The starting design was a nanobody modelled against the bacterial ribosome hibernation promoting factor, lying across one of the target's helices and the loops beside it.

Target sequence: MQITITGHKIDITPALRKYTEEKVAKVKRYLNATISAHVVLKVEKLSHIAEVTIHANNVDLHGVEKTGNLYAAIDNVMDKIDRQAKKHKGKIQTKRKGAKSASDS

Starting nanobody: EVQLVESGGGLVQPGGSLRLSCAASDYISSFFMTGWYRQAPGKGREFVAAIFSSGSTVYADSVKGRFTISRDNSKNTVYLQMNSLRAEDTAVYYCAAERDPPVNGGYWGQGTQVTVSS

In silico complex, binder last:
Amino acid sequence: MQITITGHKIDITPALRKYTEEKVAKVKRYLNATISAHVVLKVEKLSHIAEVTIHANNVDLHGVEKTGNLYAAIDNVMDKIDRQAKKHKGKIQTKRKGAKSASDS
Amino acid sequence: EVQLVESGGGLVQPGGSLRLSCAASDYISSFFMTGWYRQAPGKGREFVAAIFSSGSTVYADSVKGRFTISRDNSKNTVYLQMNSLRAEDTAVYYCAAERDPPVNGGYWGQGTQVTVSS
């Protein structure tokens, strides 16, 4: 998966980059073929904003979180992305199982 | 005024171990990240490891499994345990700290030399 991180009025330090990359990479556990992830980290007045877009073979995921803390914004947005990824995987598995057991008529 | 003081560097044989310490003049918990960078002669500064205020840790791929970062808030100190040392680990090791959000490069120590040589 190719990960691009863009900072607006923020230094994308090696530690911040590594932290973000490791959080984003965990999404692979729920998706078949991840192609790219785009992360935008920015500060607006008192708000720290993290926006993540992930393109995978059969799903696109997107989240935005605003907090007073940049690392918290990253954590919160990745929680949203993880829920979307898990929900997508669960729909595929449930649809397959439900379709097989939906009818004996 | 923030001061970071490294210690524990030295000369060690390949396969050996060292433990680096970084003592902070301000509460270490006031930083969102405390960690280690290293710089070998003629090369750029390289990220090694970090511990975040949450307790989460990250490592450069080249040291993962061999180095462990930890924190003792009661001693206001961050440690880097370096095991299975190799010649390519030879560098000056710098303690670094960053506030949230990181701007203007953060805070740095003076460095401690680690030399791995037979």
């Amino acid at each position: 998966m190719q990960i691009t991180i863009t900072g607006h009025k923020i230094d994308i330090t090696p530690a911040l980059r590594k932290y973000t990359e490791e959080k984003v990479a965990k999404v692979k556990r729920y998706l078949n073929a991840t192609i790219s992830a785009h992360v935008v980290l920015k500060v607006e007045k008192l708000s720290h904003i993290a926006e993540v877009t992930i393109h995978a073979n059969n799903v696109d995921l997107h989240g935005v979180e605003k907090t007073g803390n940049l690392y918290a914004a990253i954590d919160n947005v990745m929680d949203k992305i993880d829920r979307q990824a898990k929900k997508h995987k669960g729909k595929i598995q449930t649809k397959r199982k439900g379709a097989k057991s939906a009818s004996d008529s | 005024e923030v001061q970071l003081v490294e210690s524990g560097g030295g000369l060690v044989q390949p396969g050996g171990s060292l433990r680096l310490s970084c003592a902070a003049s301000d509460y270490i918990s006031s930083f969102f990240m405390t960690g280690w960078y290293r710089q070998a002669p003629g090369k750029g500064r390289e990220f090694v490891a970090a511990i975040f205020s949450s307790g989460s840790t990250v490592y450069a791929d080249s040291v993962k499994g061999r180095f462990t970062i930890s924190r003792d808030n009661s001693k206001n100190t961050v440690y880097l345990q370096m095991n299975s040392l190799r010649a390519e680990d030879t560098a000056v090791y710098y303690c670094a700290a960053e506030r949230d959000p990181p701007v203007n490069g953060g805070y740095w120590g003076q460095g401690t030399q680690v030399t791995v040589s037979s």

Residues are numbered sequentially along each chain, not by an antibody scheme. Every structure and outcome here is a computed prediction, not a laboratory measurement.

The nanobody's framework and CDR2 covered the target's helix from P14 to E22, with binder D61 and K64 forming salt bridges to target K18 and E22. CDR3 reached the target's I10–T13 loop and strand residues V43 and H48. Each step edited the best design so far, called the working design.

The first step was F32M, in CDR1, where the phenylalanine had rested against the target's N69 and Y71. The edited form was predicted to perform better than the starting design and became the working design. Methionine kept only the Y71 contact, so the gain may reflect an easier fit for a nonaromatic side chain.

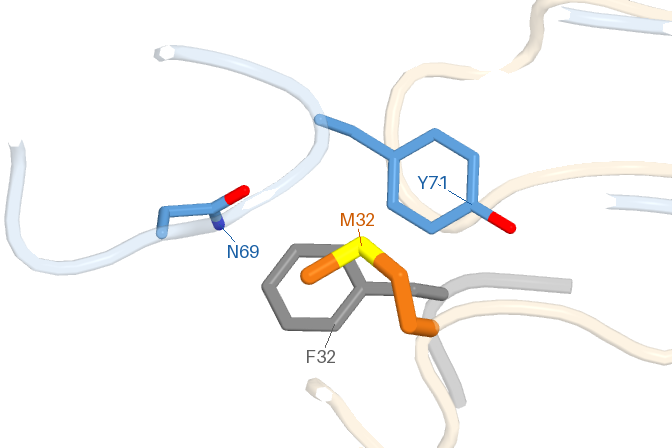
F32M beside target N69 and Y71, with the old side chain gray, the new one orange and target residues blue. These views use one predicted model apiece and draw its polar contacts as dashes; a bond that most other predictions lack is treated as absent in the text.

F52Q replaced a CDR2 ring that touched the target's A15, Y19 and Y71. It was predicted to hinder binding and was dropped. Glutamine hydrogen-bonded to Y19 and still met Y71 but lost A15, suggesting that this patch prefers a broad nonpolar surface.

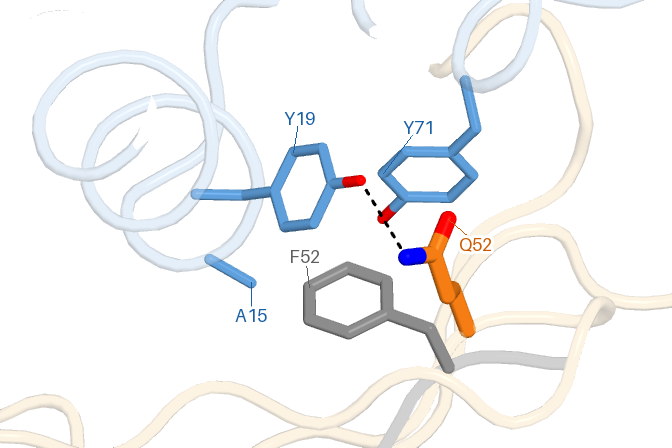
F52Q with target A15, Y19 and Y71.

Next came D100F, in CDR3, where the aspartate lay against the target's N69 and L70 and hydrogen-bonded to the L70 backbone. The result was a looser predicted binder than the working design. Phenylalanine met the target's H48 instead, and binder P102 lost its backbone bond to target D11, so the ring probably displaced the loop.

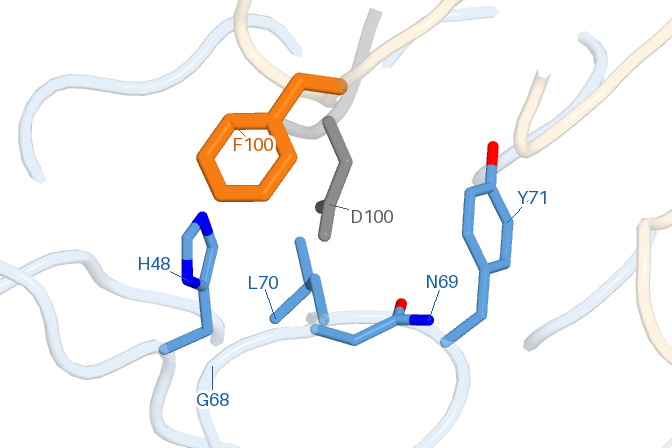
D100F with target H48, N69 and L70.

V103F and G105Y were tried together in CDR3. The valine had grazed the target's K9, I10 and D11, and the glycine backbone had bonded to D11. This form performed worse in the prediction. Neither ring found a lasting partner, and binder P101 and P102 lost some packing, though the two edits' effects could not be separated.

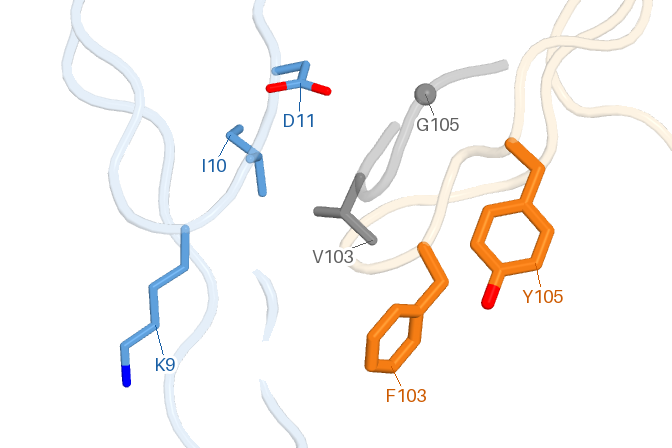
V103F and G105Y near target K9, I10 and D11.

E98Q neutralized a CDR3 glutamate that touched and hydrogen-bonded to the target's T13. It was predicted to hinder binding severely. No reliable bound arrangement emerged, and since the two side chains are similar in size, the carboxylate itself seemed to matter.

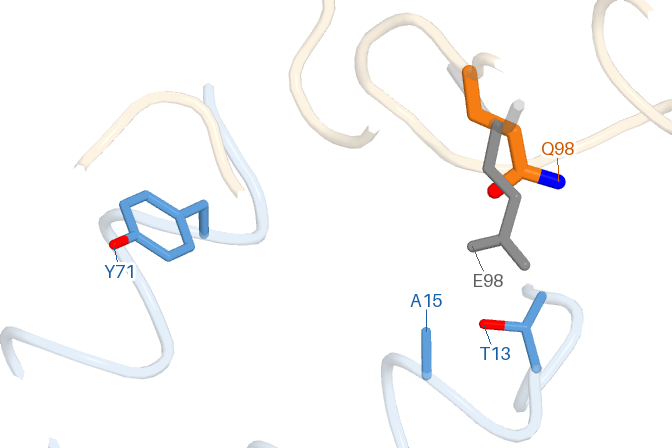
E98Q with target T13, A15 and Y71.

P102T changed a CDR3 proline that nestled against the target's I10, T13 and L16 and shared a backbone hydrogen bond with D11. A looser binder was predicted. Threonine made no persistent contact, and binder E98 let go of T13. Proline's rigid ring may have held the loop in shape.

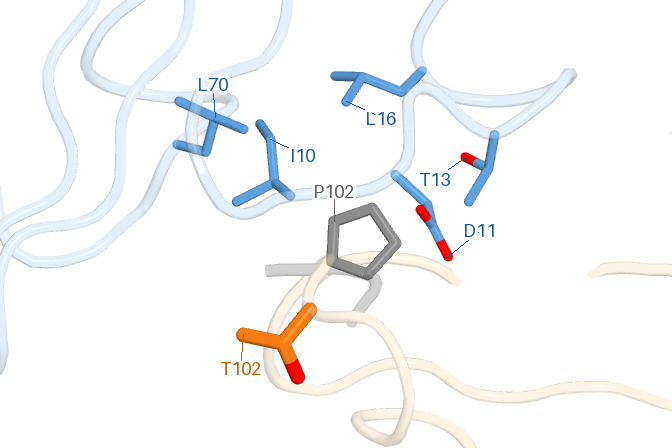
P102T with target I10, D11, T13 and L16.

The following step combined P102L, at that same proline, with Y59F, at a CDR2 tyrosine that only brushed the target's K18 and E22. The pair was predicted to underperform the working design. The F59 backbone bonded to K18, while L102 met the target's I10, V43 and H48 but lacked the D11 bond. Losing proline was a plausible cause, although Y59F may have contributed.

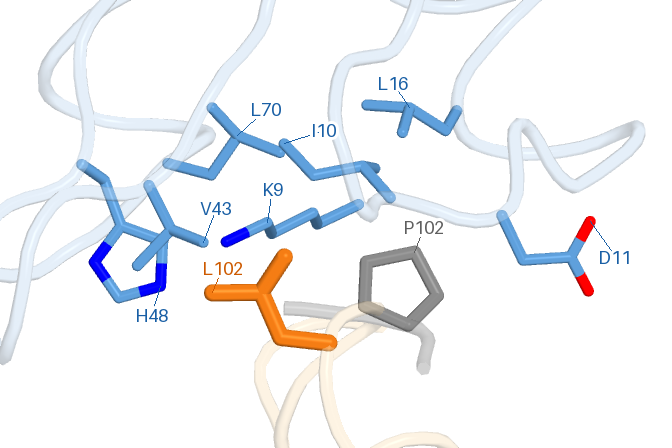
P102L with target I10, D11, V43 and H48.

P102Y put an aromatic ring in place of the proline beside the target's I10–T13 loop. It was expected to hinder binding. Tyrosine only skimmed the target's H48, and binder E98 again lost T13. Polar, aliphatic and aromatic replacements had all given up the D11 bond, consistent with a structural role for proline.

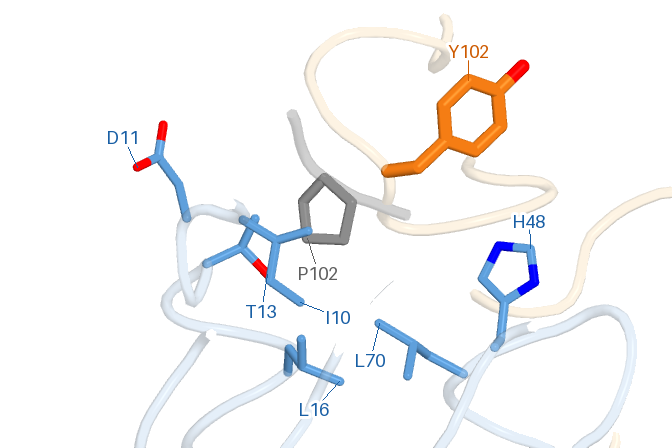
P102Y with target I10, D11, T13 and H48.

R99K and P101V came together in CDR3. The arginine had no regular target contact, while the proline touched the target's I10, V43 and H48. The result was a tighter predicted binder, and both edits were carried forward. K99 stayed off the target and V101 met V43. Elsewhere, binder S53 gained a hydrogen bond to target N69, and M32 and M33 gained contacts with target N69 and Y71, respectively, while binder D100 lost its hold on N69 and L70. The interface seemed to resettle, and neither edit alone could be credited.

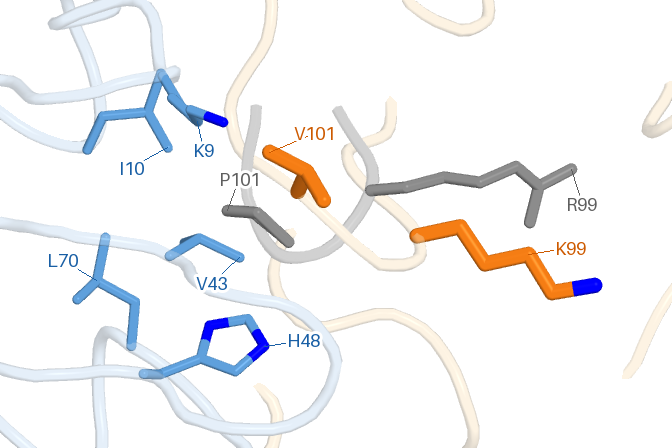
P101V and R99K with target I10, V43 and H48.

S54T added a methyl group to a CDR2 serine that had scarcely reached the target's Y19. This form was predicted to outperform the working design and replaced it. Threonine hydrogen-bonded to Y19 and sat against the target's Y71 and A72, while binder S56 gained contact with Y19 and a bond to target K23. The methyl probably filled a small gap and steadied the hydroxyl.

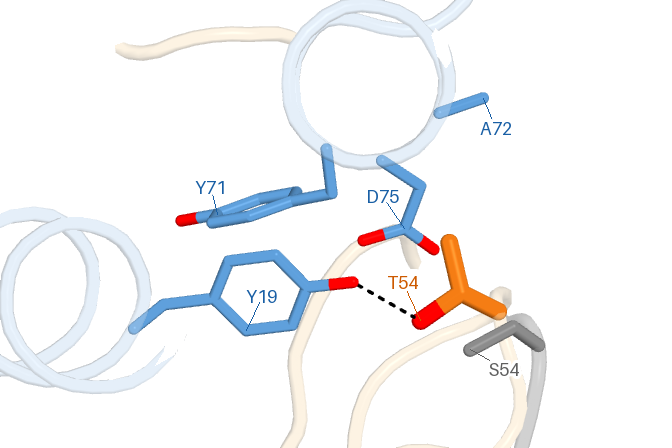
S54T with target Y19, Y71 and A72.

V101P and G106L were then paired in CDR3, where the valine touched the target's V43 and H48 and the glycine had no steady partner. Together they were predicted to be about binding-neutral and were not kept. Proline shifted to the target's Y71, leucine stayed out of contact, and binder E98 lost its T13 bond. Valine therefore did not appear essential.

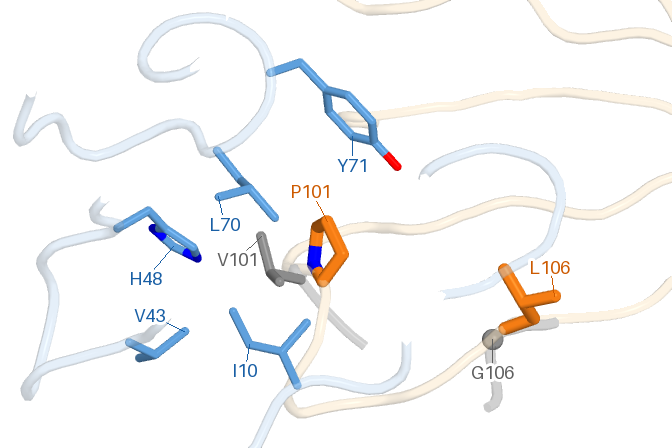
V101P and G106L with target V43, H48 and Y71.

Another step joined T54S with V101D, changing the threonine that engaged the target's Y19, Y71 and A72 and the valine against V43 and H48. A far looser binder was predicted. Aspartate bonded to H48 but left V43, serine hardly reached Y19, and binder S53 and S56 lost their hydrogen bonds. Undoing S54T likely explained part of the loss, and a charge near nonpolar V43 may have added to it.

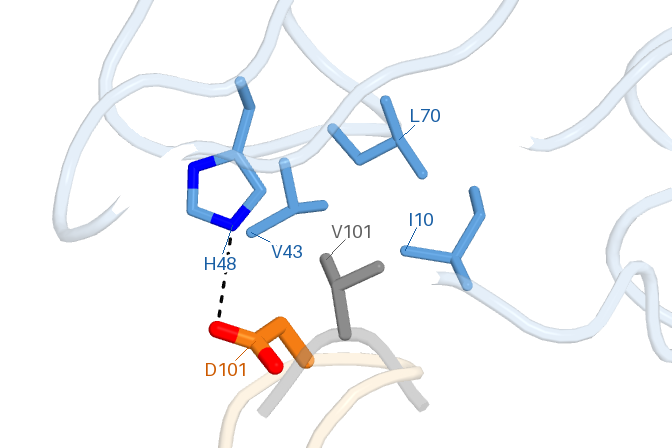
V101D with target I10, V43, H48 and L70.

S53R replaced the CDR2 serine that hydrogen-bonded to the target's N69. This form performed far worse in the prediction. Arginine found no stable partner, and neighbouring F52 and T54 lost target contacts, suggesting that the long side chain disturbed CDR2.

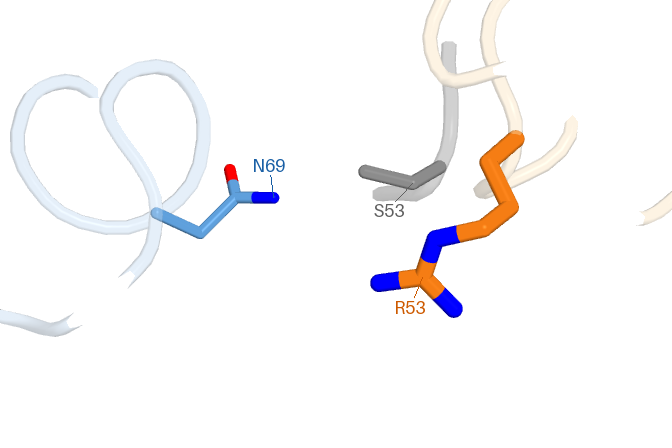
S53R beside target N69.

A50S and S53L changed a CDR2 alanine that grazed the target's A15 and the serine bonded to N69. They were predicted to hinder binding greatly, and the model could not place the nanobody with confidence. Leucine is bulkier than serine and cannot make its side-chain hydrogen bond, but A50S may have shared the blame.

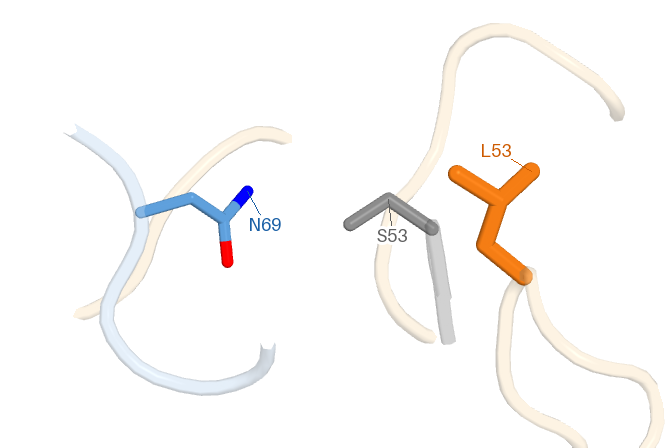
S53L beside target N69.

M32L revisited CDR1, where methionine now touched the target's H48, N69 and Y71. The result was predicted to bind about as tightly as the working design, which stayed unchanged. Leucine kept N69 and Y71, suggesting that either aliphatic side chain could serve.

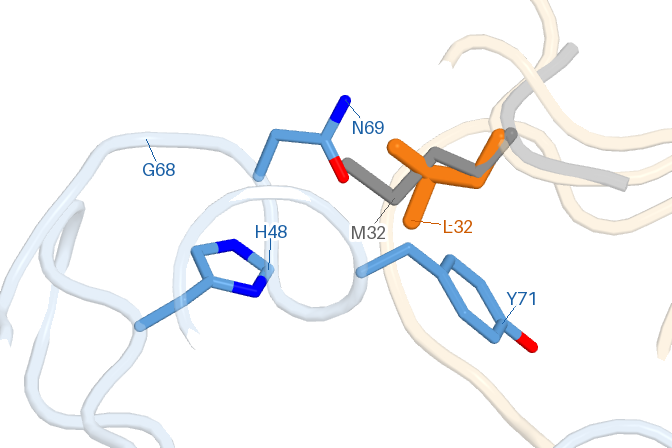
M32L with target H48, N69 and Y71.

G106L was next tried alone, at the CDR3 glycine with no steady target contact. Its predicted performance was on a par with the working design, and it was not adopted. Leucine made no lasting contact either, which probably explained the indifference.

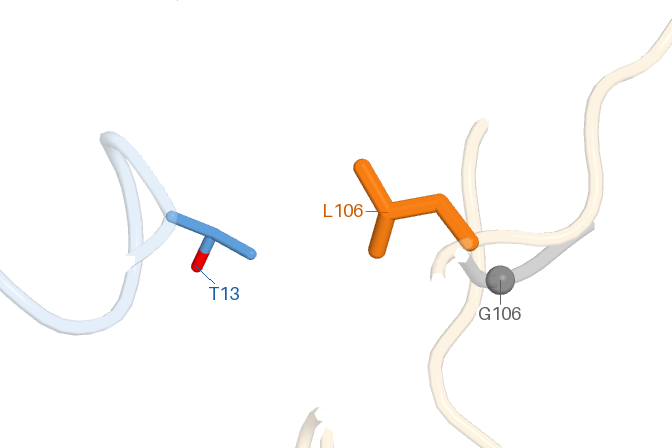
G106L with target T13.

E98N shortened and neutralized the glutamate, which by now hydrogen-bonded to both the target's T13 and Y71. It was predicted to hinder binding. Asparagine held neither partner. With E98Q, this suggested that an amide was a poor substitute for the carboxylate between these hydroxyl groups.

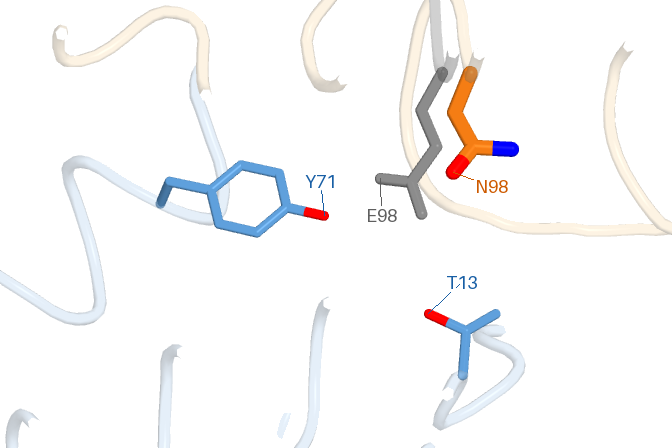
E98N with target T13 and Y71.

S53E placed an acid at the serine bonded to the target's N69. The result was a looser predicted binder. Glutamate kept a hydrogen bond to N69, so the contacts did not explain the loss, though every replacement tried here was larger than serine.

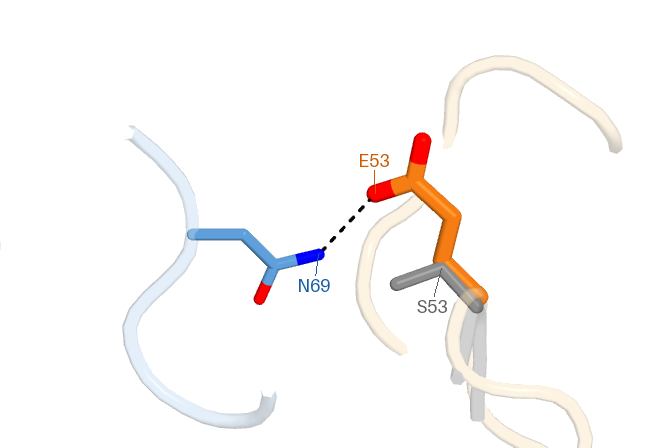
S53E beside target N69.

The best design overall carried F32M, S54T, R99K and P101V. Its interface was modelled with confidence, and it was predicted to bind far better than the start.

Final nanobody: EVQLVESGGGLVQPGGSLRLSCAASDYISSFMMTGWYRQAPGKGREFVAAIFSTGSTVYADSVKGRFTISRDNSKNTVYLQMNSLRAEDTAVYYCAAEKDVPVNGGYWGQGTQVTVSS

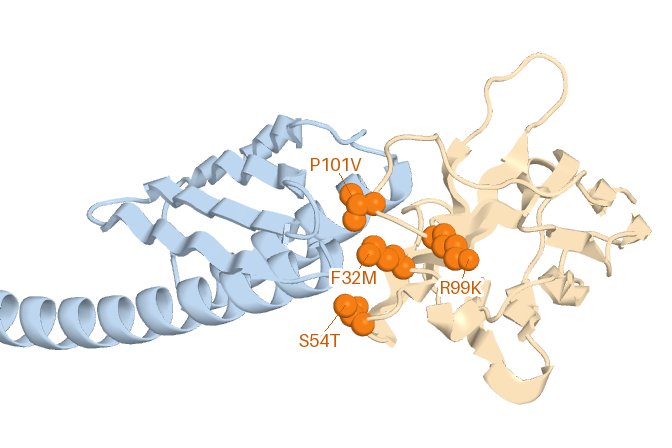
The final complex, with the target pale blue, the binder pale orange and side chains that differ from the start as orange spheres.

For this target, the predictions favor a close CDR2 fit around its Y19, N69 and Y71. On the binder, that means phenylalanine at 52, a small serine at 53 bonding to N69, and threonine at 54 supplying both a hydroxyl and a methyl, with methionine or leucine nearby at 32. In CDR3 they favor glutamate at 98 between target T13 and Y71, aspartate over phenylalanine at 100, valine or proline at 101, and proline at 102 to preserve the backbone bond to target D11. Binder Y37, F47, V58, D61 and K64 also met the target's helix in the final model, but were never varied. The predictions argue against amides at 98, larger residues at 53 and replacing P102, and, less certainly, against an acid at 101 or paired aromatic rings at 103 and 105.